The target is ribose 5-phosphate isomerase from Clostridium: MYNSNKYENIISAICKVKGITKEELYKILKDKDCKYLMFLLLNKNKCLNIDFINRDFSINSKRIVNNNIRKAQEKLLINKEFREIYFGLQDELDKRCDI

The starting binder is a nanobody, numbered sequentially along its chain: QVQLVESGGGLVQAGGSLRLSCAASGRNFSDLSIGWFRQAPGKERDIVAAIFSSGGRTYYADSVKGRFTISRDNAKNTVYLQMNSLKPEDTAVYYCNALYKDLVTGNLRFSWGQGTQVTVSS

Here is the predicted structure of the unmutated complex.
Amino acid sequence: MYNSNKYENIISAICKVKGITKEELYKILKDKDCKYLMFLLLNKNKCLNIDFINRDFSINSKRIVNNNIRKAQEKLLINKEFREIYFGLQDELDKRCDI
Amino acid sequence: QVQLVESGGGLVQAGGSLRLSCAASGRNFSDLSIGWFRQAPGKERDIVAAIFSSGGRTYYADSVKGRFTISRDNAKNTVYLQMNSLKPEDTAVYYCNALYKDLVTGNLRFSWGQGTQVTVSS
């Protein structure tokens, strides 16, 4: 059973790093970096629940989710700034979610 | 978990060609996305080309498009960078890099090779 508290922690961490509110994140699907960070972190933490993603972001296709994960992983390889942000968030979440 | 060894560097005249090799071990090679990076003295390590694990898709930096070709040989667990029409500006230490998932932690990680020197004389 996946942990909804971990899902919310990931969303909050992205908001903090990007300097946006949760409402702004939920409304802004065109910010590809936020979307890529979200999918990478949710996937890593086994929090990719299509119902929560549909509720919060109106994305109800596993194909779209998988496509975004692929594109996000490609960006990690080629973009230094993006990968520094991602690995910083991953480290921070590991500290917060170990409980 | 992933070990990378570069080879094929050397001294070459401008206009010449070299082929770099990046041999990977320690993981299922077909699951790796591999990038070639280069670092000139006093500069940061910059992406040159990448070959992704799915679909054989590639990426090239603008400065090398049309001159460099990245490819993979899954039977030899090796990624190649064919460098043609070399310019003095291509002089750098070339590194290969792999993005992989740590099977114990689930974290995405990078593994770097030791680098191979490419020197292009005019």

All the structures and binding outcomes here are computer predictions, not measurements.

The first round changes F to P at position 52 and Y to N at position 59, both in the binder's CDR2. Predicted affinity falls sharply. The phenylalanine lies against the target's E74, L77 and I78, and the tyrosine against I78. Without them the binder finds no reliable placement, plausibly because two rings no longer cover that greasy patch. We keep the starting sequence as the working design.

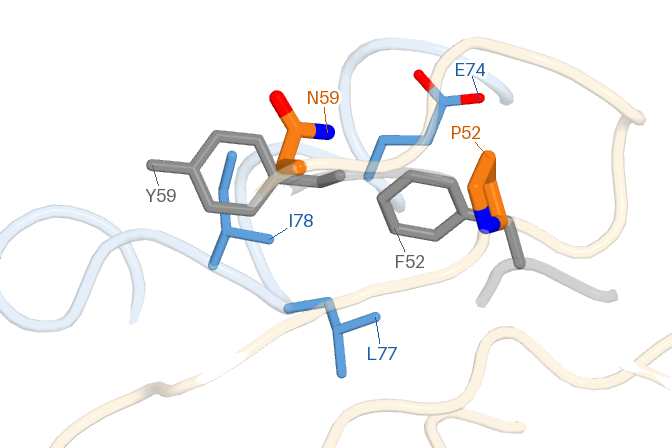
F to P at 52 and Y to N at 59 near target E74, L77 and I78, with old side chains gray, new ones orange and target residues blue. Only one of the repeated predictions is pictured each time, with dashes for its possible hydrogen bonds; the discussion ignores those that don't recur across predictions.

Next, in CDR3, we change L to Y at position 108 and F to M at position 110. Predicted affinity rises. Tyrosine keeps leucine's contacts with target Y86 and F87, reaches L40 and L76, and hydrogen-bonds to Q73, with a backbone bond to Q90 as well. Methionine meets target L77, R83 and F87, as phenylalanine did. The tyrosine's wider reach is a likely explanation, though neither edit is tested alone. Both enter the working design.

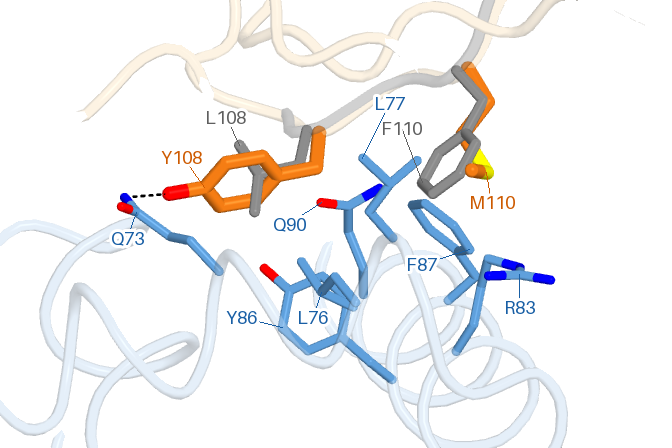
L to Y at 108 and F to M at 110, with target Q73, L76, L77, R83, Y86, F87 and Q90.

Round three, in CDR2, changes S to N at position 54 and R to P at position 57. The pair is predicted to be harmless but brings no gain. Asparagine adds a hydrogen bond to the backbone of target R70. Proline removes a positive charge near R70, but also a salt bridge to target E74. These effects may cancel, and neither edit is kept.

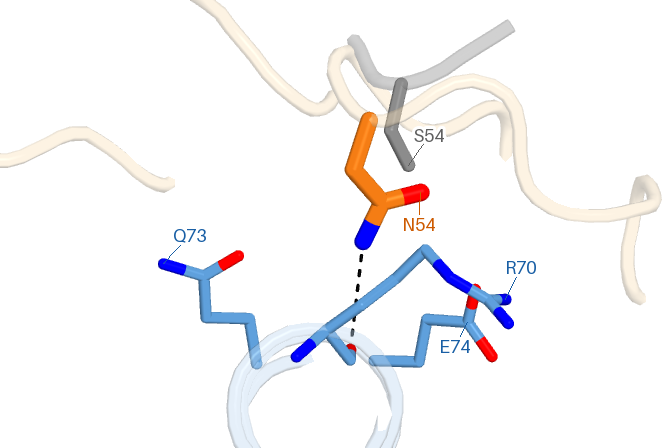
S to N at 54, beside target R70, Q73 and E74.

Now take S to A at position 53 in CDR2 and G to R at position 106 in CDR3. Predicted affinity holds level. Neither residue at 53 has a lasting contact. Where glycine only grazed target K44, arginine hydrogen-bonds to the backbone of N43 and K44 and rests against K46. The extra contacts bring no evident benefit, so the working design stands.

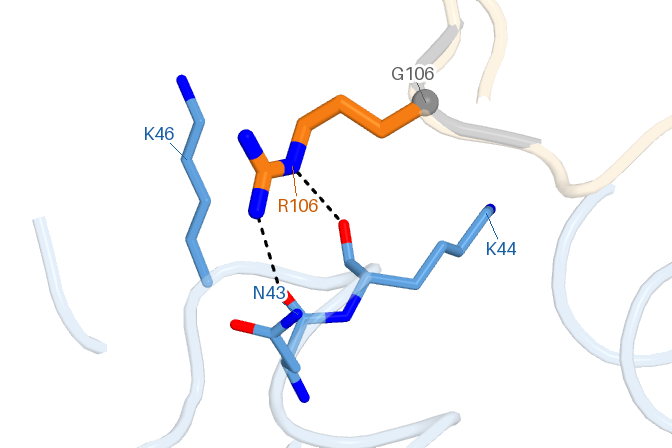
G to R at 106, beside target N43, K44 and K46.

Round five changes G to Q at position 35 in CDR1, F to W at position 52, and Y to F at position 108. This is predicted to be very harmful, and no dependable complex emerges. The larger residues at 35 and 52 may crowd target L77, while phenylalanine lacks the hydroxyl to bond with Q73. We discard all three.

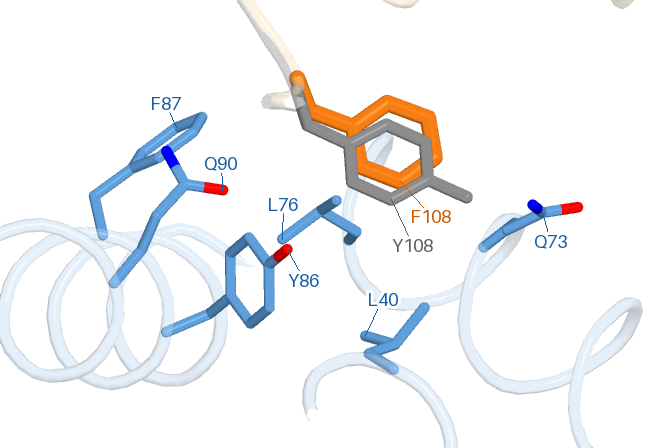
Y to F at 108, among target L40, Q73, L76, Y86, F87 and Q90.

We then try G to Y at position 35, F to L at position 52, Y to R at position 108, and M to V at position 110. Predicted affinity drops steeply. With no trustworthy pose, we can only note that the set adds bulk near target L77, shrinks two hydrophobic contacts and puts a charge beside L40 and L76. Nothing carries forward.

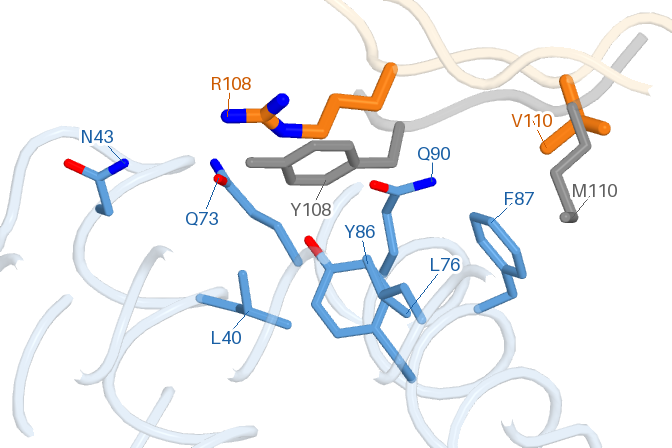
Y to R at 108 and M to V at 110, laid onto the earlier pose near target L40, L76, Y86 and F87.

Round seven changes T to Y at position 105 and M to D at position 110, both in CDR3. Predicted affinity falls. Position 105 still only brushes target K44. Aspartate forms a salt bridge with target R83 but loses L77, and the bridge from the binder's framework E44 to target K80 disappears. A charge may sit poorly in these partly oily surroundings. We drop the pair.

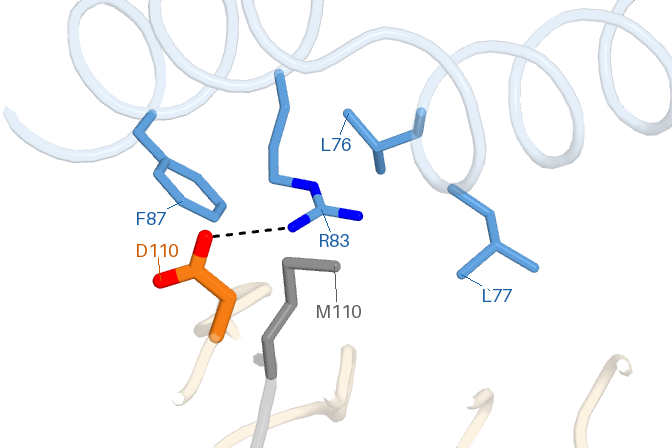
M to D at 110, with target L76, L77, R83 and F87.

The next round combines I to M at position 34, S to P at position 54, K to Q at position 101, and G to R at position 106. The set is predicted to be helpful. Positions 34 and 101 remain marginal contacts, and proline lets go of target R70. Arginine again bonds to the target backbone at N43 and K44, and lies along K44 and K46. It brought no gain in round four, so it cannot simply take the credit; shedding a positive charge at 101, near target lysines, may contribute. All four join the working design.

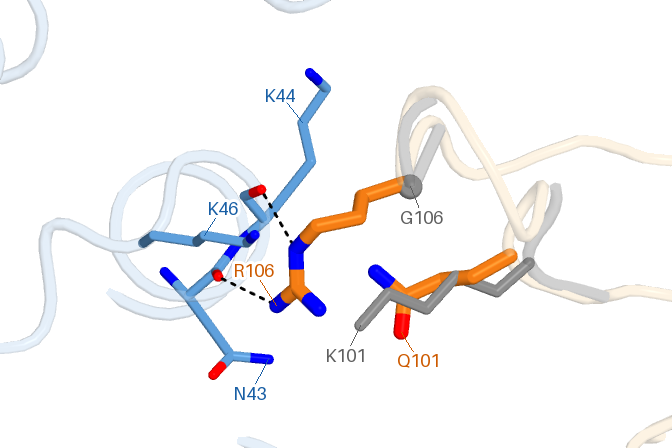
G to R at 106 and K to Q at 101, near target N43, K44 and K46.

With Y to S at position 59 and Q to R at position 101, predicted affinity falls. Serine hardly reaches target I78, which the tyrosine covered. Arginine only skims target N43 and restores a positive charge near the lysines. Either could be costly, and neither stays.

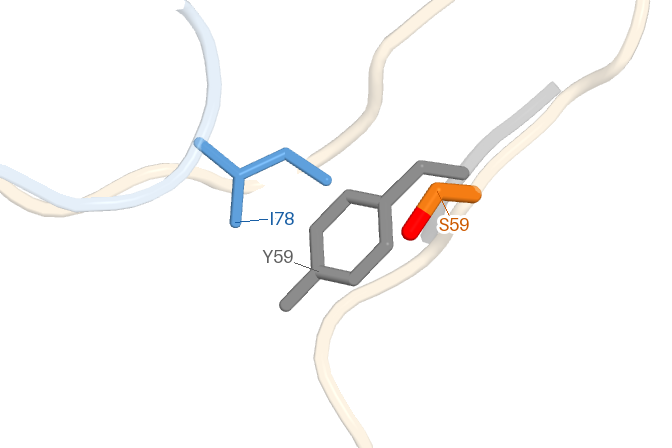
Y to S at 59, beside target I78.

Round ten changes S to N at position 33, S to A at position 53, and R to T at position 109. Predicted affinity rises. None of these positions makes a firm contact before or after, so direct contacts do not explain it. Their neighbors shift, however. Binder Y108 moves its hydrogen bond from target Q73 to N43 and trades F87 for K44, while binder L99 gains Q73 and binder M110 loses L77. We carry all three edits forward.

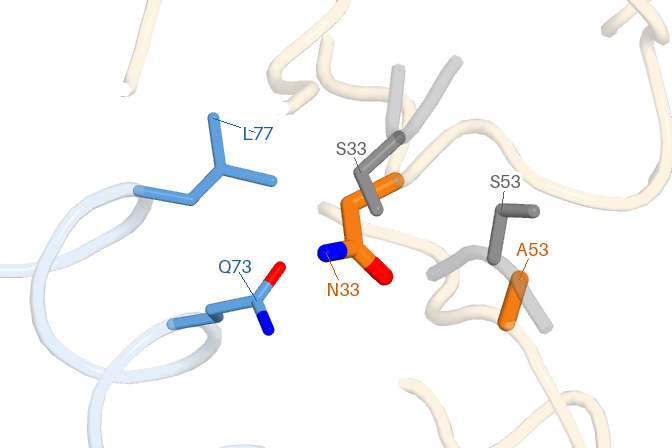
S to N at 33 and S to A at 53, with target Q73 and L77.

Next come N to L at position 107 and Y to F at position 108. The pair is predicted to be harmful. Leucine stays against the target but loses asparagine's hydrogen bonds to K44 and D94. Phenylalanine keeps most of the ring contacts but loses the bonds to target N43 and Q90. This stretch appears to need polar groups as well as shape, and the working design is unchanged.

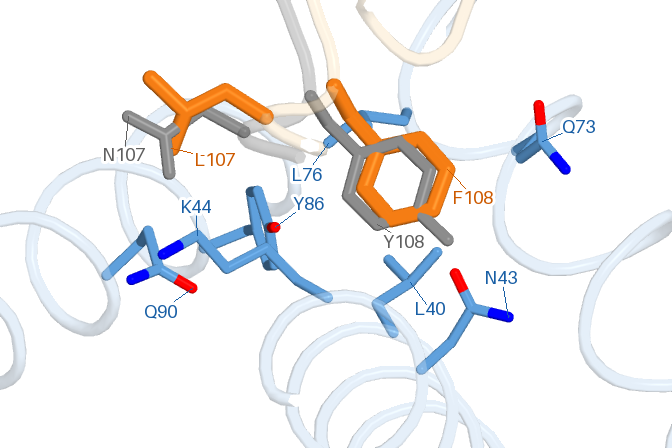
Y to F at 108 and N to L at 107, with target L40, N43, K44, Q73, L76, Y86 and Q90.

Round twelve changes A to L at position 50, Y to I at position 59, and L to I at position 99. Predicted affinity goes down. Leucine at 50 adds target I78 to its L77 contact, and isoleucine at 59 keeps I78. Isoleucine at 99 holds target L76 and L77 but loses Q73. Everything introduced is hydrophobic, so shape may be the difficulty. We keep none of it.

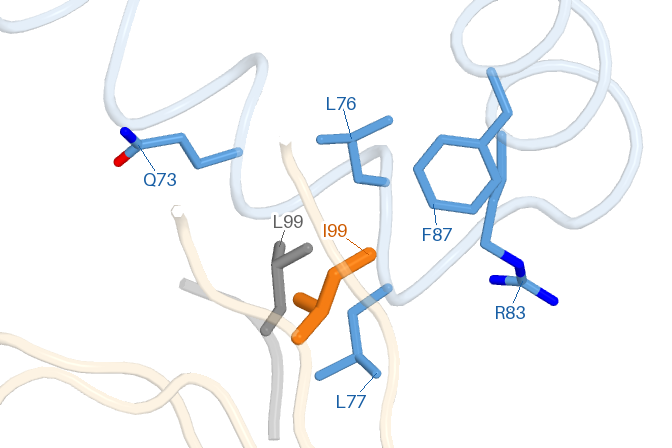
L to I at 99, with target Q73, L76, L77, R83 and F87.

For A to W at position 53 with M to E at position 110, predicted affinity declines. Even tryptophan finds no stable partner at 53. Glutamate keeps target F87 and forms a salt bridge with R83, but the binder's framework F37 loses R83. As with aspartate, the bridge may not repay the loss of a nonpolar side chain. Both edits are set aside.

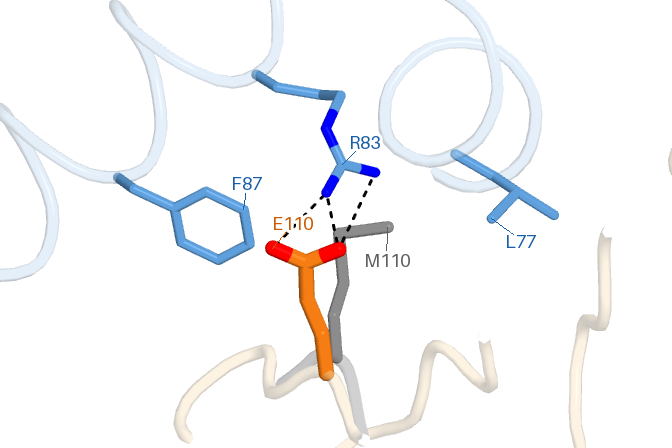
M to E at 110, with target L77, R83 and F87.

Round fourteen changes F to L at position 52, N to D at position 97, and Y to K at position 108. Predicted affinity plunges, and the binder has no convincing placement. Two well-connected rings are gone, and new charges sit where the old residues met target L77 and L76, a plausible mismatch. The working design stays.

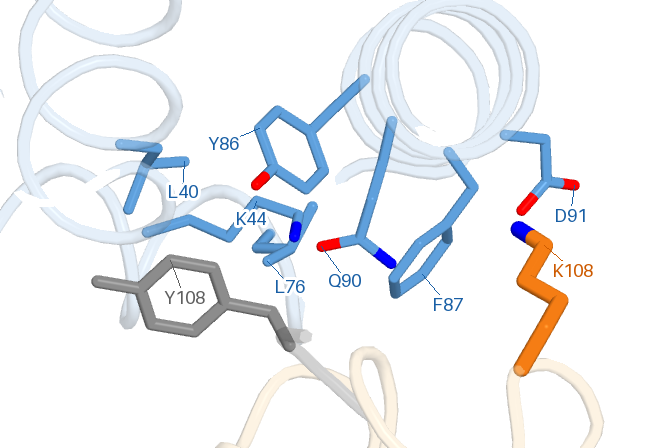
Y to K at 108, laid onto the earlier pose near target L40, K44, L76, Y86 and F87.

Now we change F to E at position 52, Q to W at position 101, T to Y at position 109, and M to I at position 110. The combination is predicted to be severely harmful. Tryptophan gains target K44, isoleucine meets L77, R83 and F87, and tyrosine has no steady partner. Glutamate pairs with target R70 but abandons E74, L77 and I78, perhaps the costliest change. The framework bridge to target K80 also goes. We reject the set.

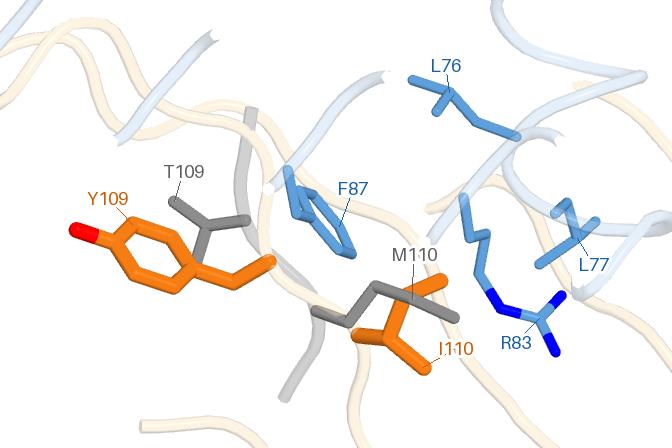
M to I at 110 and T to Y at 109, with target L76, L77, R83 and F87.

Round sixteen brings N to I at position 33, P to E at position 54, and R to H at position 106. Predicted affinity falls. Position 33 stays peripheral, and glutamate leans on target R70. Histidine keeps target K44 and K46 but loses arginine's bonds to the backbone, and binder Y108 loses its bond to target N43. That may loosen CDR3, and we retain the working design.

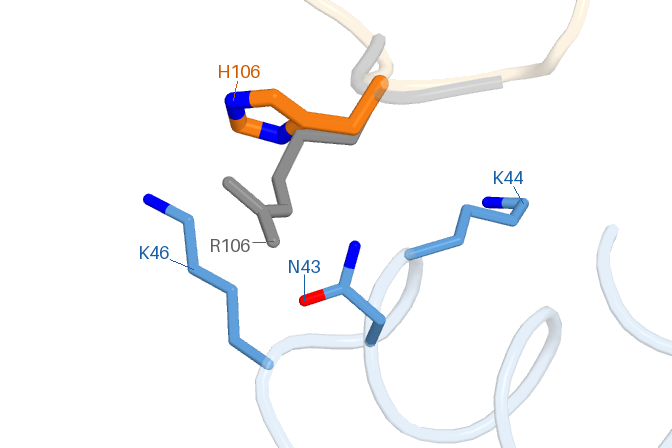
R to H at 106, with target N43, K44 and K46.

Next are A to L at position 50, Y to S at position 59, L to S at position 99, and R to F at position 106. The predicted loss of affinity is large, with no credible pose. The serines probably uncover target L76, L77 and I78, and phenylalanine cannot supply arginine's side-chain hydrogen bonds. None is adopted.

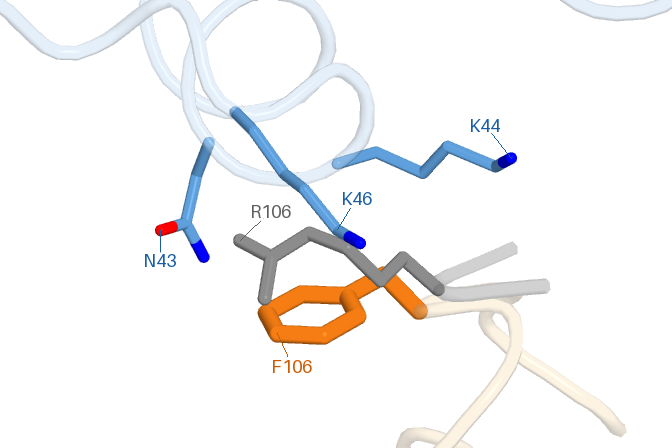
R to F at 106, with target N43, K44 and K46.

Round eighteen changes G to A at position 35 and F to Y at position 52. Predicted affinity is essentially unchanged. Alanine settles against target L77, which binder F37 gives up, and tyrosine preserves phenylalanine's contacts with E74, L77 and I78. These modest additions seem tolerated, but we do not keep them.

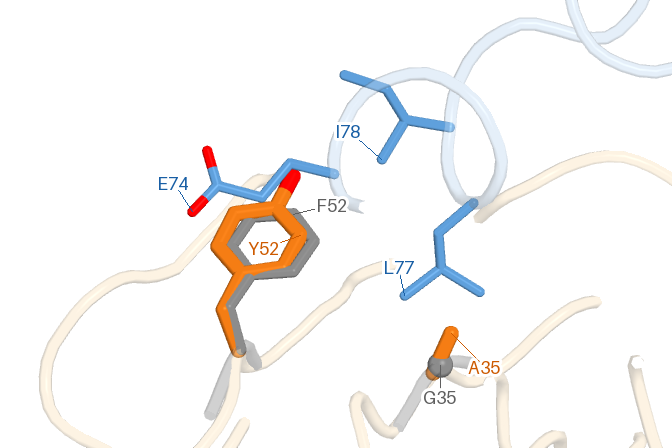
F to Y at 52 and G to A at 35, with target E74, L77 and I78.

Then we try A to K at position 53, N to F at position 107, and Y to G at position 108. Predicted affinity falls a long way. Lysine gains a hydrogen bond to target Q73, but phenylalanine rests on D91 without asparagine's bonds to K44 and D94. Glycine merely brushes target F87, surrendering the tyrosine's whole network, which likely explains much of the drop. These edits are discarded.

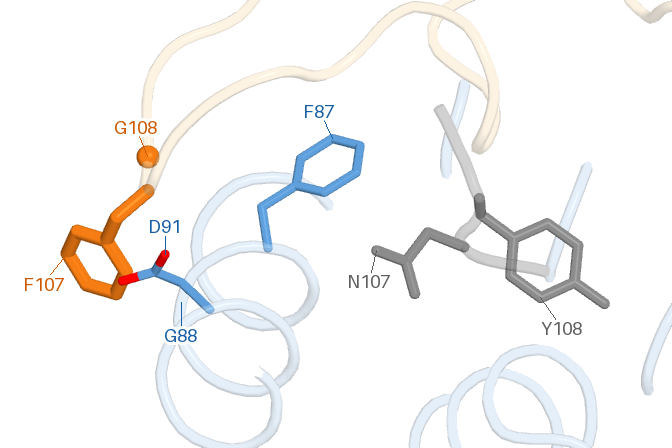
Y to G at 108 and N to F at 107, with the old binder laid onto the new pose near target F87, G88 and D91.

The best design overall carries the edits from rounds two, eight and ten. It has a confidently modelled interface and is predicted to bind far better than the start: QVQLVESGGGLVQAGGSLRLSCAASGRNFSDLNMGWFRQAPGKERDIVAAIFAPGGRTYYADSVKGRFTISRDNAKNTVYLQMNSLKPEDTAVYYCNALYQDLVTRNYTMSWGQGTQVTVSS

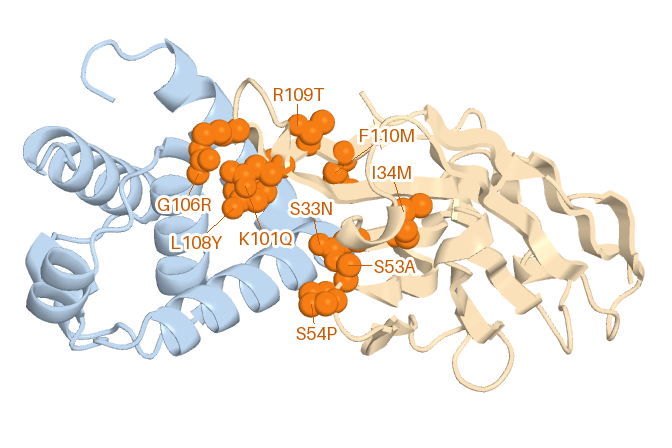
The final complex, with the target pale blue, the binder pale orange and side chains that differ from the start as orange spheres.

So what does this target want? The predictions favor nonpolar cover for its helical patch at L76, L77 and I78. The binder supplies this with phenylalanine or tyrosine at 52, tyrosine at 59, leucine at 99 and a small alanine at 50, supported by framework F37 and I47. Salt bridges flank the patch, from binder E44 to target K80 and from binder R57 to target E74, though the latter appears dispensable.

In CDR3, they favor tyrosine at 108, offering both a ring and a hydroxyl, and asparagine at 107 to bond with target K44 and D94. Arginine at 106 can reach the target's backbone, and methionine at 110 suits target R83 and F87.

Since every round combines edits, the warnings are inferences. The predictions argue against bulk at binder position 35, nonaromatic residues at 52, acids at 110, and stripping the hydrogen-bonding groups from 106 through 108. Here, a new salt bridge is not predicted to make up for lost hydrophobic contact.